# Fitting a minibinder to a Myb-like domain protein

The starting design is a 90-residue helical minibinder that lays its first two helices against a Myb-like domain-containing protein from Candidatus Woesearchaeota. All structures and binding effects here are computed estimates that no experiment has tested.

Target sequence: MKQRQELIRPWTSEEEDLLRKTYPTTSDEEIRRIFGRSIESIKGKVYRLRIRRDWRVIKEKLSRKTKERWARIKEGQKNTS

Starting binder: SEYDWFDELVEEFYKALEEFKKQKNPKKKLEILMYIANIVEVLVDDIPGGDEEEKRIIIELVKKGLQASSKFSQLAKRIFEKLMKKLEAQ

Folding the sequences together gives this model.
């Protein structure tokens, strides 16, 4: 809990309620922005609250990783970039 | 939770691994192997909380990906090596 950083911030019940409503369907990037916390802190809390991702978020991540890999391959095939 | 994407992704991994072993066209084999790597990356990125058994299963998938890639694709091999290091640091 205590973040040994100078920014110690316990989770409030309001934050926990919001996390239950948003985490299943919200991307990692947006969830970090909503809560202003590290993804590791958020995932630790999600674990303790037993909140899982919606399969649509998981499928979107898989699709995005596939697109990112193809983009890198195309850039590497160009002489410059 | 009623929906268990973890079990579905693990099943999809093994189906894709069997297709990789059967495929003889090197270009198609690479495509399957990259898809396998993407599945495992998603699993590592969203390791289901609270279940050391699921983490152990993901480690096994990474090991199988390393075996499949080691003599076939340096790119895929490096992806699986990075994933193993990330799991060990967790």
């Amino acid at each position: 809990m205590k973040q040994r950083q100078e920014l110690i911030r316990p989770w409030t019940s309001e934050e926990e309620d919001l996390l239950r409503k948003t985490y299943p369907t919200t991307s990692d990037e947006e969830i970090r922005r909503i809560f202003g916390r590290s993804i590791e802190s958020i995932k630790g809390k999600v674990y303790r609250l037993r909140i899982r991702r919606d399969w649509r978020v998981i499928k979107e991540k898989l699709s995005r990783k596939t697109k990112e890999r193809w983009a890198r391959i195309k850039e590497g095939q160009k002489n410059t970039s | 939770s009623e929906y268990d994407w973890f079990d579905e992704l693990v099943e999809e991994f093994y189906k894709a691994l069997e297709e990789f072993k059967k495929q003889k066209n090197p270009k198609k084999k690479l495509e399957i192997l990259m898809y396998i790597a993407n599945i495992v990356e998603v699993l590592v990125d969203d390791i289901p909380g609270g279940d050391e058994e699921e983490k152990r299963i993901i480690i096994e998938l990474v090991k199988k990906g390393l075996q499949a890639s080691s003599k076939f694709s340096q790119l895929a091999k490096r992806i699986f090596e990075k994933l193993m290091k990330k799991l060990e640091a967790q």

From the binder's first helix, Trp5 and Leu9 lie against the target's Ile58. From the second, Tyr35, Ile39 and Val42 gather around the target's Leu62. Acidic binder residues ring this nonpolar core, pairing with the target's Lys43, Arg52, Arg53, Lys61 and Arg69.

Each variant is compared with its parent, the best design so far. Swaps are always in the binder.

## The first two helices

Is the variant with Phe6 to Leu and Leu9 to Phe a tighter or a looser binder? Neither; its predicted affinity is about the parent's. Position 6 only grazes the target's Arg52 beforehand and has no lasting contact afterward. Phe9 reaches beyond Ile58 to the target's Lys59 and Leu62, but the binder's Tyr3 leaves Trp55 and Trp5 loses its hydrogen bond to the Arg53 backbone. Gains and losses may cancel, and the parent stays.

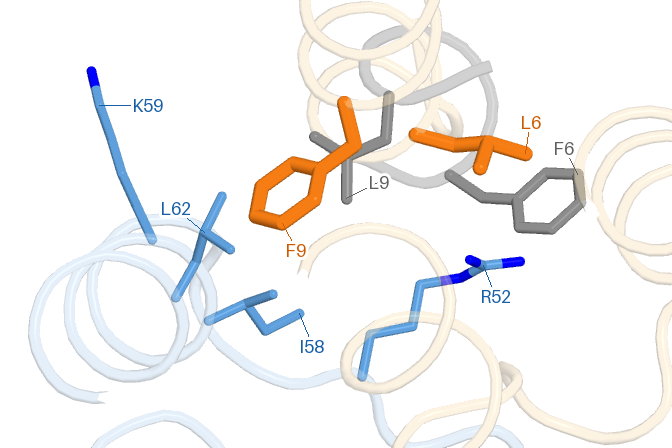
Leu9 to Phe and Phe6 to Leu near the target's Arg52, Ile58, Lys59 and Leu62, with old side chains gray, new ones orange and target residues blue. Dashes in these pictures mark polar contacts in a single prediction; the text follows the consensus of the predictions, so the two can differ.

If we swap Val42 to Leu, does the binder hold on any differently? Yes, it is predicted to lose hold. Valine nestles among the target's Ile58, Lys61, Leu62 and Lys65, whereas the leucine variant finds no reliable placement. The space probably suits a compact side chain, so valine stays.

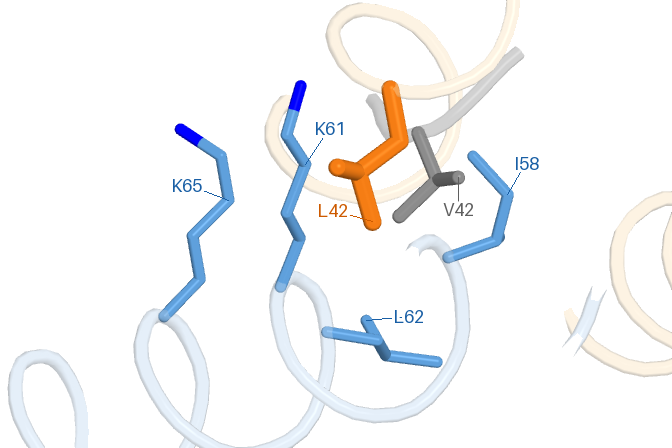
Val42 to Leu among the target's Ile58, Lys61, Leu62 and Lys65.

Do Tyr3 to Met and Asp46 to Trp cost us anything? Yes, predicted binding falls, and the pair is dropped. In the parent, Tyr3 rests on the target's Trp55 and Asp46 forms salt bridges with Lys43, Arg53 and Lys61. The variant's position is uncertain. A bulky neutral ring seems a poor match for that positive cluster, though either swap could be responsible.

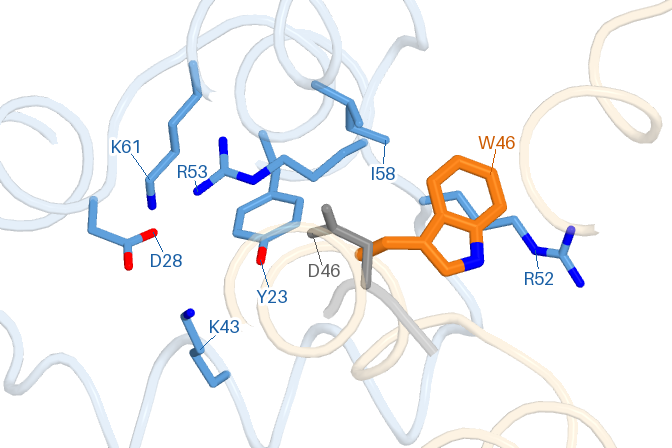
Asp46 to Trp beside the target's Lys43, Arg53, Ile58 and Lys61.

Do Trp5 to Ser and Asn38 to Phe make a tighter or a looser binder? Looser, by prediction, with no dependable pose, so neither is kept. Serine is too small to cover the target's Arg53, Trp55 and Ile58 as tryptophan does. Phenylalanine's ring cannot replace asparagine's hydrogen bonds to Thr66 and Arg69. Either loss could matter.

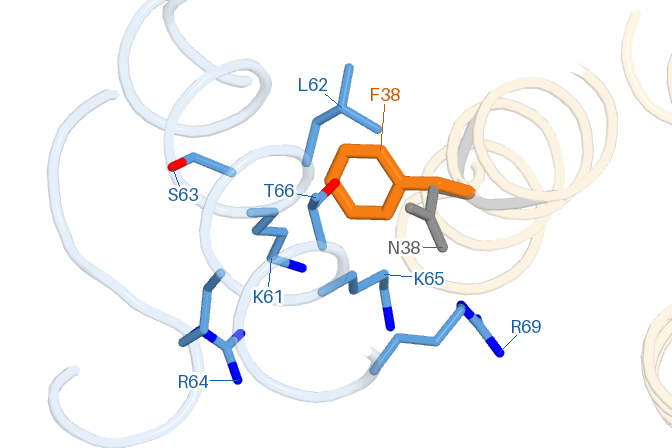
Asn38 to Phe, laid onto the parent's pose, near the target's Leu62, Lys65, Thr66 and Arg69.

With Trp5 to Glu and Leu9 to Ala, does the grip change? Yes, the modeled grip weakens and the binder does not settle into a clear position. Both original side chains cover the target's Ile58, and a charged group plus a methyl group presumably leave that greasy patch exposed. We keep the parent.

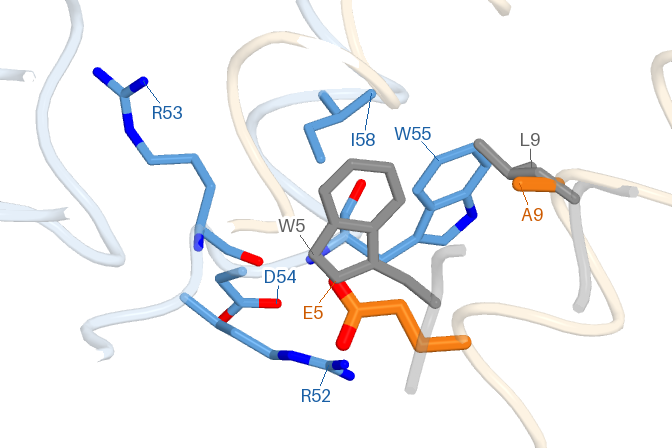
Trp5 to Glu and Leu9 to Ala facing the target's Arg53, Trp55 and Ile58.

Is there a price for combining Asp4 to Glu, Tyr35 to Ser and Asp46 to Ser? Yes, binding is expected to suffer, and all three are discarded. The originals pair with the target's Arg52, pack on Leu62 and engage the positive cluster, respectively. The serines remove bulk and charge, but without a trustworthy pose we cannot apportion blame.

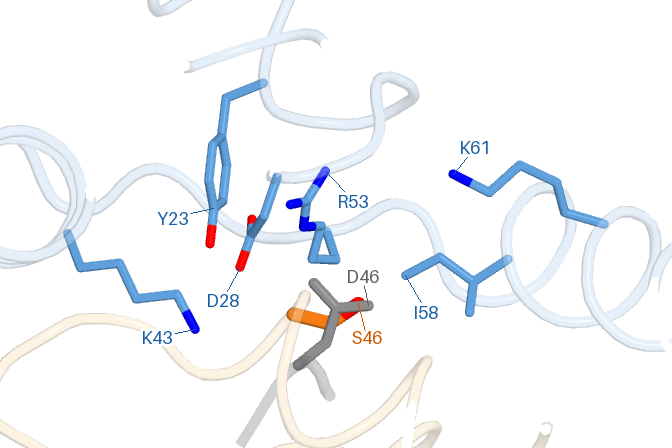
Asp46 to Ser near the target's Lys43, Arg53 and Lys61.

## The loop and the helical face beside it

Does Pro48 to Ser tighten or loosen binding? Neither; predicted affinity roughly matches the parent's. Proline leans on the target's Arg52, while serine hydrogen-bonds to the backbone of Ile51. This loop position apparently accepts either arrangement, and proline remains.

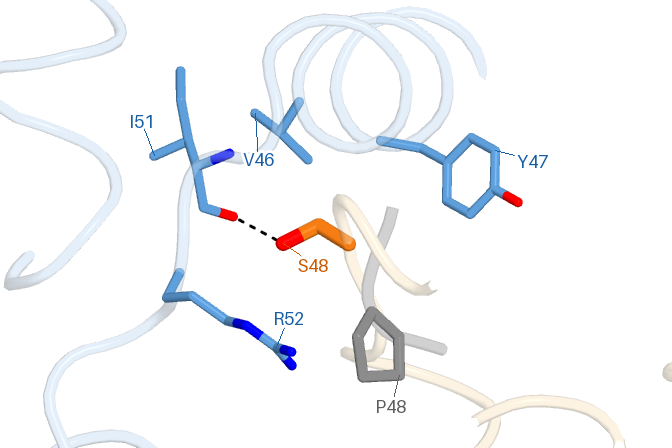
Pro48 to Ser near the target's Tyr47, Ile51 and Arg52.

If we swap Glu8 to Lys and Asn38 to Thr, does the binder hold on differently? Yes, it is predicted to hold better, and this variant becomes the parent. Glu8 has no steady partner, but Lys8 lies on the target's Trp55, as a long, positively charged side chain often does on an aromatic ring. Thr38 keeps the hydrogen bond to Arg69, trades the one to Thr66 for packing, and adds contact with Leu62. The binder's Met34 and Leu75 also reach the target's Ile73. Either swap, or both, may supply the gain.

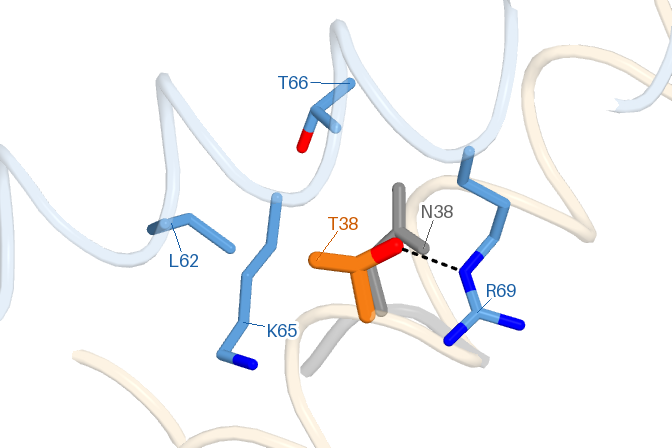
Asn38 to Thr against the target's Leu62, Lys65, Thr66 and Arg69.

Do Glu19 to Ala, Leu30 to Phe and Asp46 to Glu cost any binding? No, the computed binding improves, and all three carry forward. Position 19 stays clear of the target. Leu30 touches the target's Trp70, and the broader Phe30 covers Ile73 as well. Glu46 retains salt bridges to Arg53 and Lys61, although it gives up Lys43 and Tyr23 and sits near the like-charged Asp28. Wider nonpolar coverage is a plausible explanation, but no swap is tested alone.

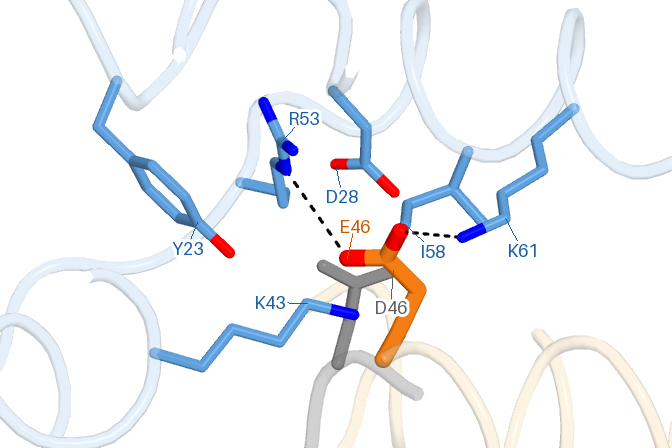
Asp46 to Glu among the target's Tyr23, Asp28, Lys43, Arg53 and Lys61.

## The third helix and the rim of the interface

Is the Leu66 to Ile variant a tighter or a looser binder? Tighter in the prediction, so it becomes the parent. Neither side chain steadily touches the target, and the only addition is the binder's Asp4 packing on Arg52. The contacts offer little explanation; the effect may come from within the binder.

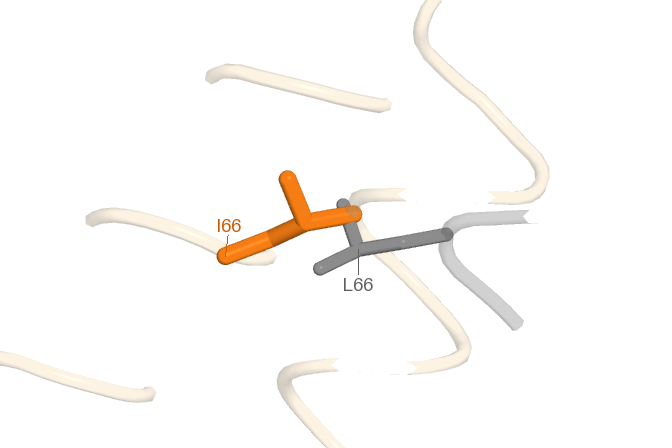
Leu66 to Ile, with no target residue close enough to draw.

Does Ile47 to Tyr alter the hold? Yes, the predicted hold slackens, and isoleucine stays. Both residues merely brush the target's Lys43, so the contacts do not account for the loss.

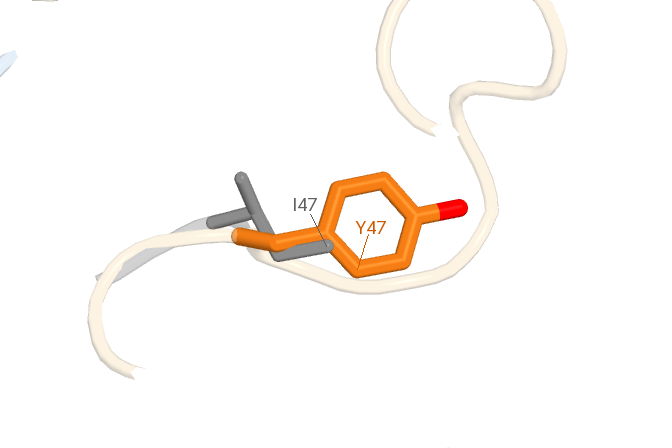
Ile47 to Tyr, with no target residue near enough to show.

Do we pay for Met34 to Leu and Asp51 to Leu? Yes, modeled binding drops, and the pair is set aside. Leu34 adds the target's Trp70 to methionine's contacts with Arg69 and Ile73, and Leu51 still packs on Tyr47. However, the binder's Trp5 and Glu54 both lose Arg52, and Glu46 stops packing on Lys61. Removing an acid near Arg52 may unsettle that edge, though the swaps are not separated.

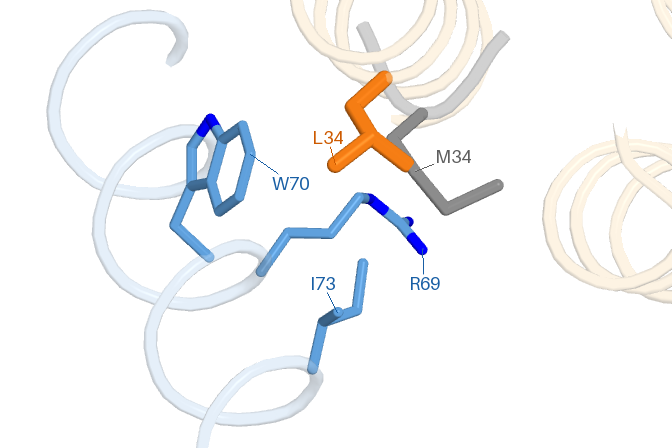
Met34 to Leu beside the target's Arg69, Trp70 and Ile73.

Do Leu9 to Trp and Tyr35 to Ser give a tighter or a looser complex? The prediction is looser, so the parent stands. Trp9 leaves the target's Trp55 and Ile58 for Leu62, which Ser35 no longer reaches, and the binder's Lys8 comes off Trp55. Moving bulk from one helix to the other does not appear to preserve the core.

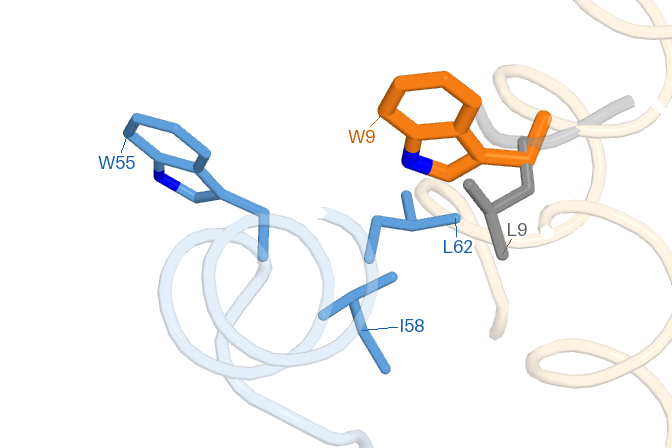
Leu9 to Trp near the target's Trp55, Ile58 and Leu62.

If we bring in Tyr35 to Asn and Glu54 to Tyr, does the binder hold differently? Yes, it is expected to hold less well, and both are rejected. Asn35 abandons the target's Leu62 and only skims Thr66. Tyr54 finds no partner where glutamate has a salt bridge to Arg52, and the binder's Asp4 and Trp5 stop packing on that arginine. Lost packing and lost charge pairing could both contribute.

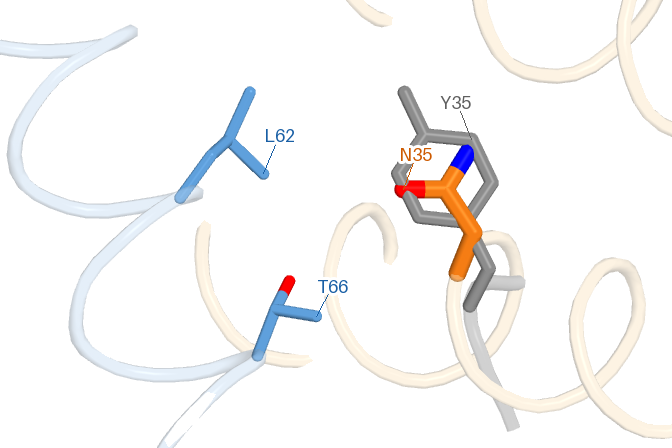
Tyr35 to Asn near the target's Leu62 and Thr66.

## The ends of the binder chain

Does Asp4 to Glu, on its own, cost anything? Yes, predicted binding declines, so aspartate stays. Asp4 packs and pairs with the target's Arg52, while Glu4 makes no lasting contact. The binder's Trp5 and Glu54 lose Arg52 too, although Glu2 gains a backbone hydrogen bond to it. With charge unchanged, side-chain length seems to matter here.

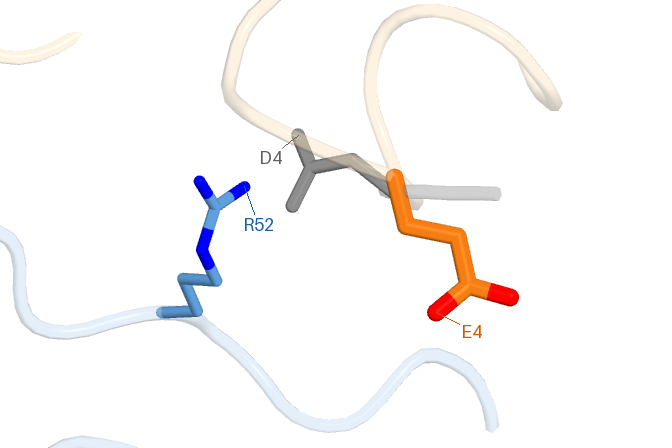
Asp4 to Glu beside the target's Arg52.

Is the Lys86 to Glu variant tighter or looser? It is computed to be tighter, and it becomes the parent. Position 86, in the fourth helix, has no steady target contact either way. Nearer the interface, the binder's Asp45 actually loses its salt bridge to Lys65 and approaches the target's Asp28, so contacts do not explain the gain. A more negative binder may suit this positively charged target.

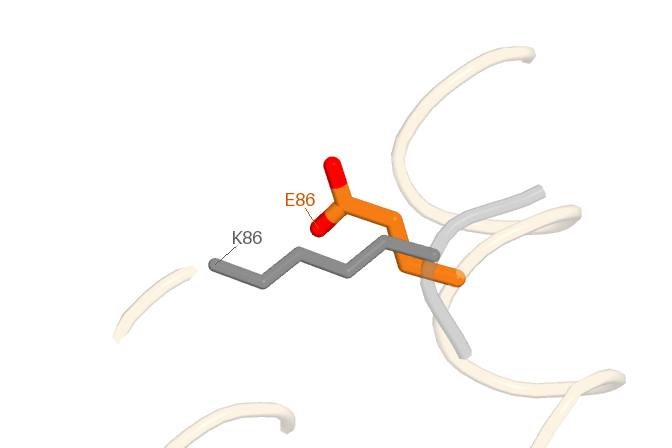
Lys86 to Glu, too far from the target for any of its residues to be drawn.

With Trp5 to Pro and Ile47 to Tyr, does the hold change? Yes, it weakens in the model, and neither swap is kept. Trp5 spans the target's Arg52, Arg53, Trp55 and Ile58, but proline touches only Trp55. Tyr47 packs on Arg52 in place of isoleucine's backbone hydrogen bond to Lys43, and the binder's Asp4 loses its salt bridge. Since Ile47 to Tyr is already unfavorable alone, proline cannot take all the blame.

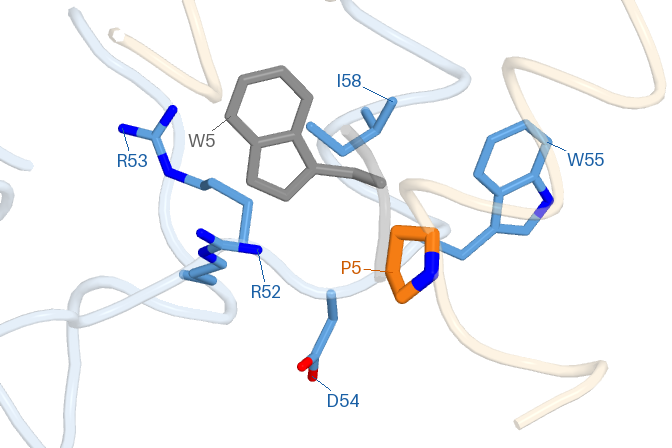
Trp5 to Pro facing the target's Arg52, Arg53, Trp55 and Ile58.

## The assembled interface

The best design carries Glu8 to Lys, Glu19 to Ala, Leu30 to Phe, Asn38 to Thr, Asp46 to Glu, Leu66 to Ile and Lys86 to Glu. It is predicted to bind far better than the starting design, with a confidently modeled interface.

Final binder: SEYDWFDKLVEEFYKALEAFKKQKNPKKKFEILMYIATIVEVLVDEIPGGDEEEKRIIIELVKKGIQASSKFSQLAKRIFEKLMKELEAQ

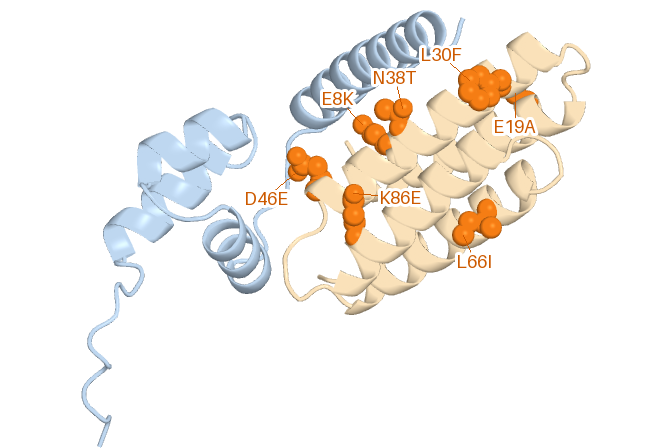
The whole final complex, with the target pale blue, the binder pale orange and side chains that differ from the start as orange spheres.

The predictions favor a nonpolar strip along the target's Trp55, Ile58, Leu62, Trp70 and Ile73. On the binder, that means a large ring at Trp5, with Lys8 and Leu9 beside it, then Tyr35, Ile39 and a compact Val42 around Leu62. Phe30 and Met34 cover the far end, and the small Thr38 combines packing with a hydrogen bond to Arg69. Much of this evidence comes from combined swaps, so individual contributions remain uncertain.

Around the strip, the models favor acids: the binder's Asp4, Asp51 and Glu54 for Arg52, Glu46 for Arg53 and Lys61, and Glu41 for Lys65 and Arg69. They argue against lengthening Asp4 or Val42 and against tyrosine at position 47. Variants that shrink Trp5 or Tyr35, or neutralize positions 46, 51 or 54, also score as weaker predicted binders. Ile66 and Glu86 are favored as well, though neither steadily touches the target.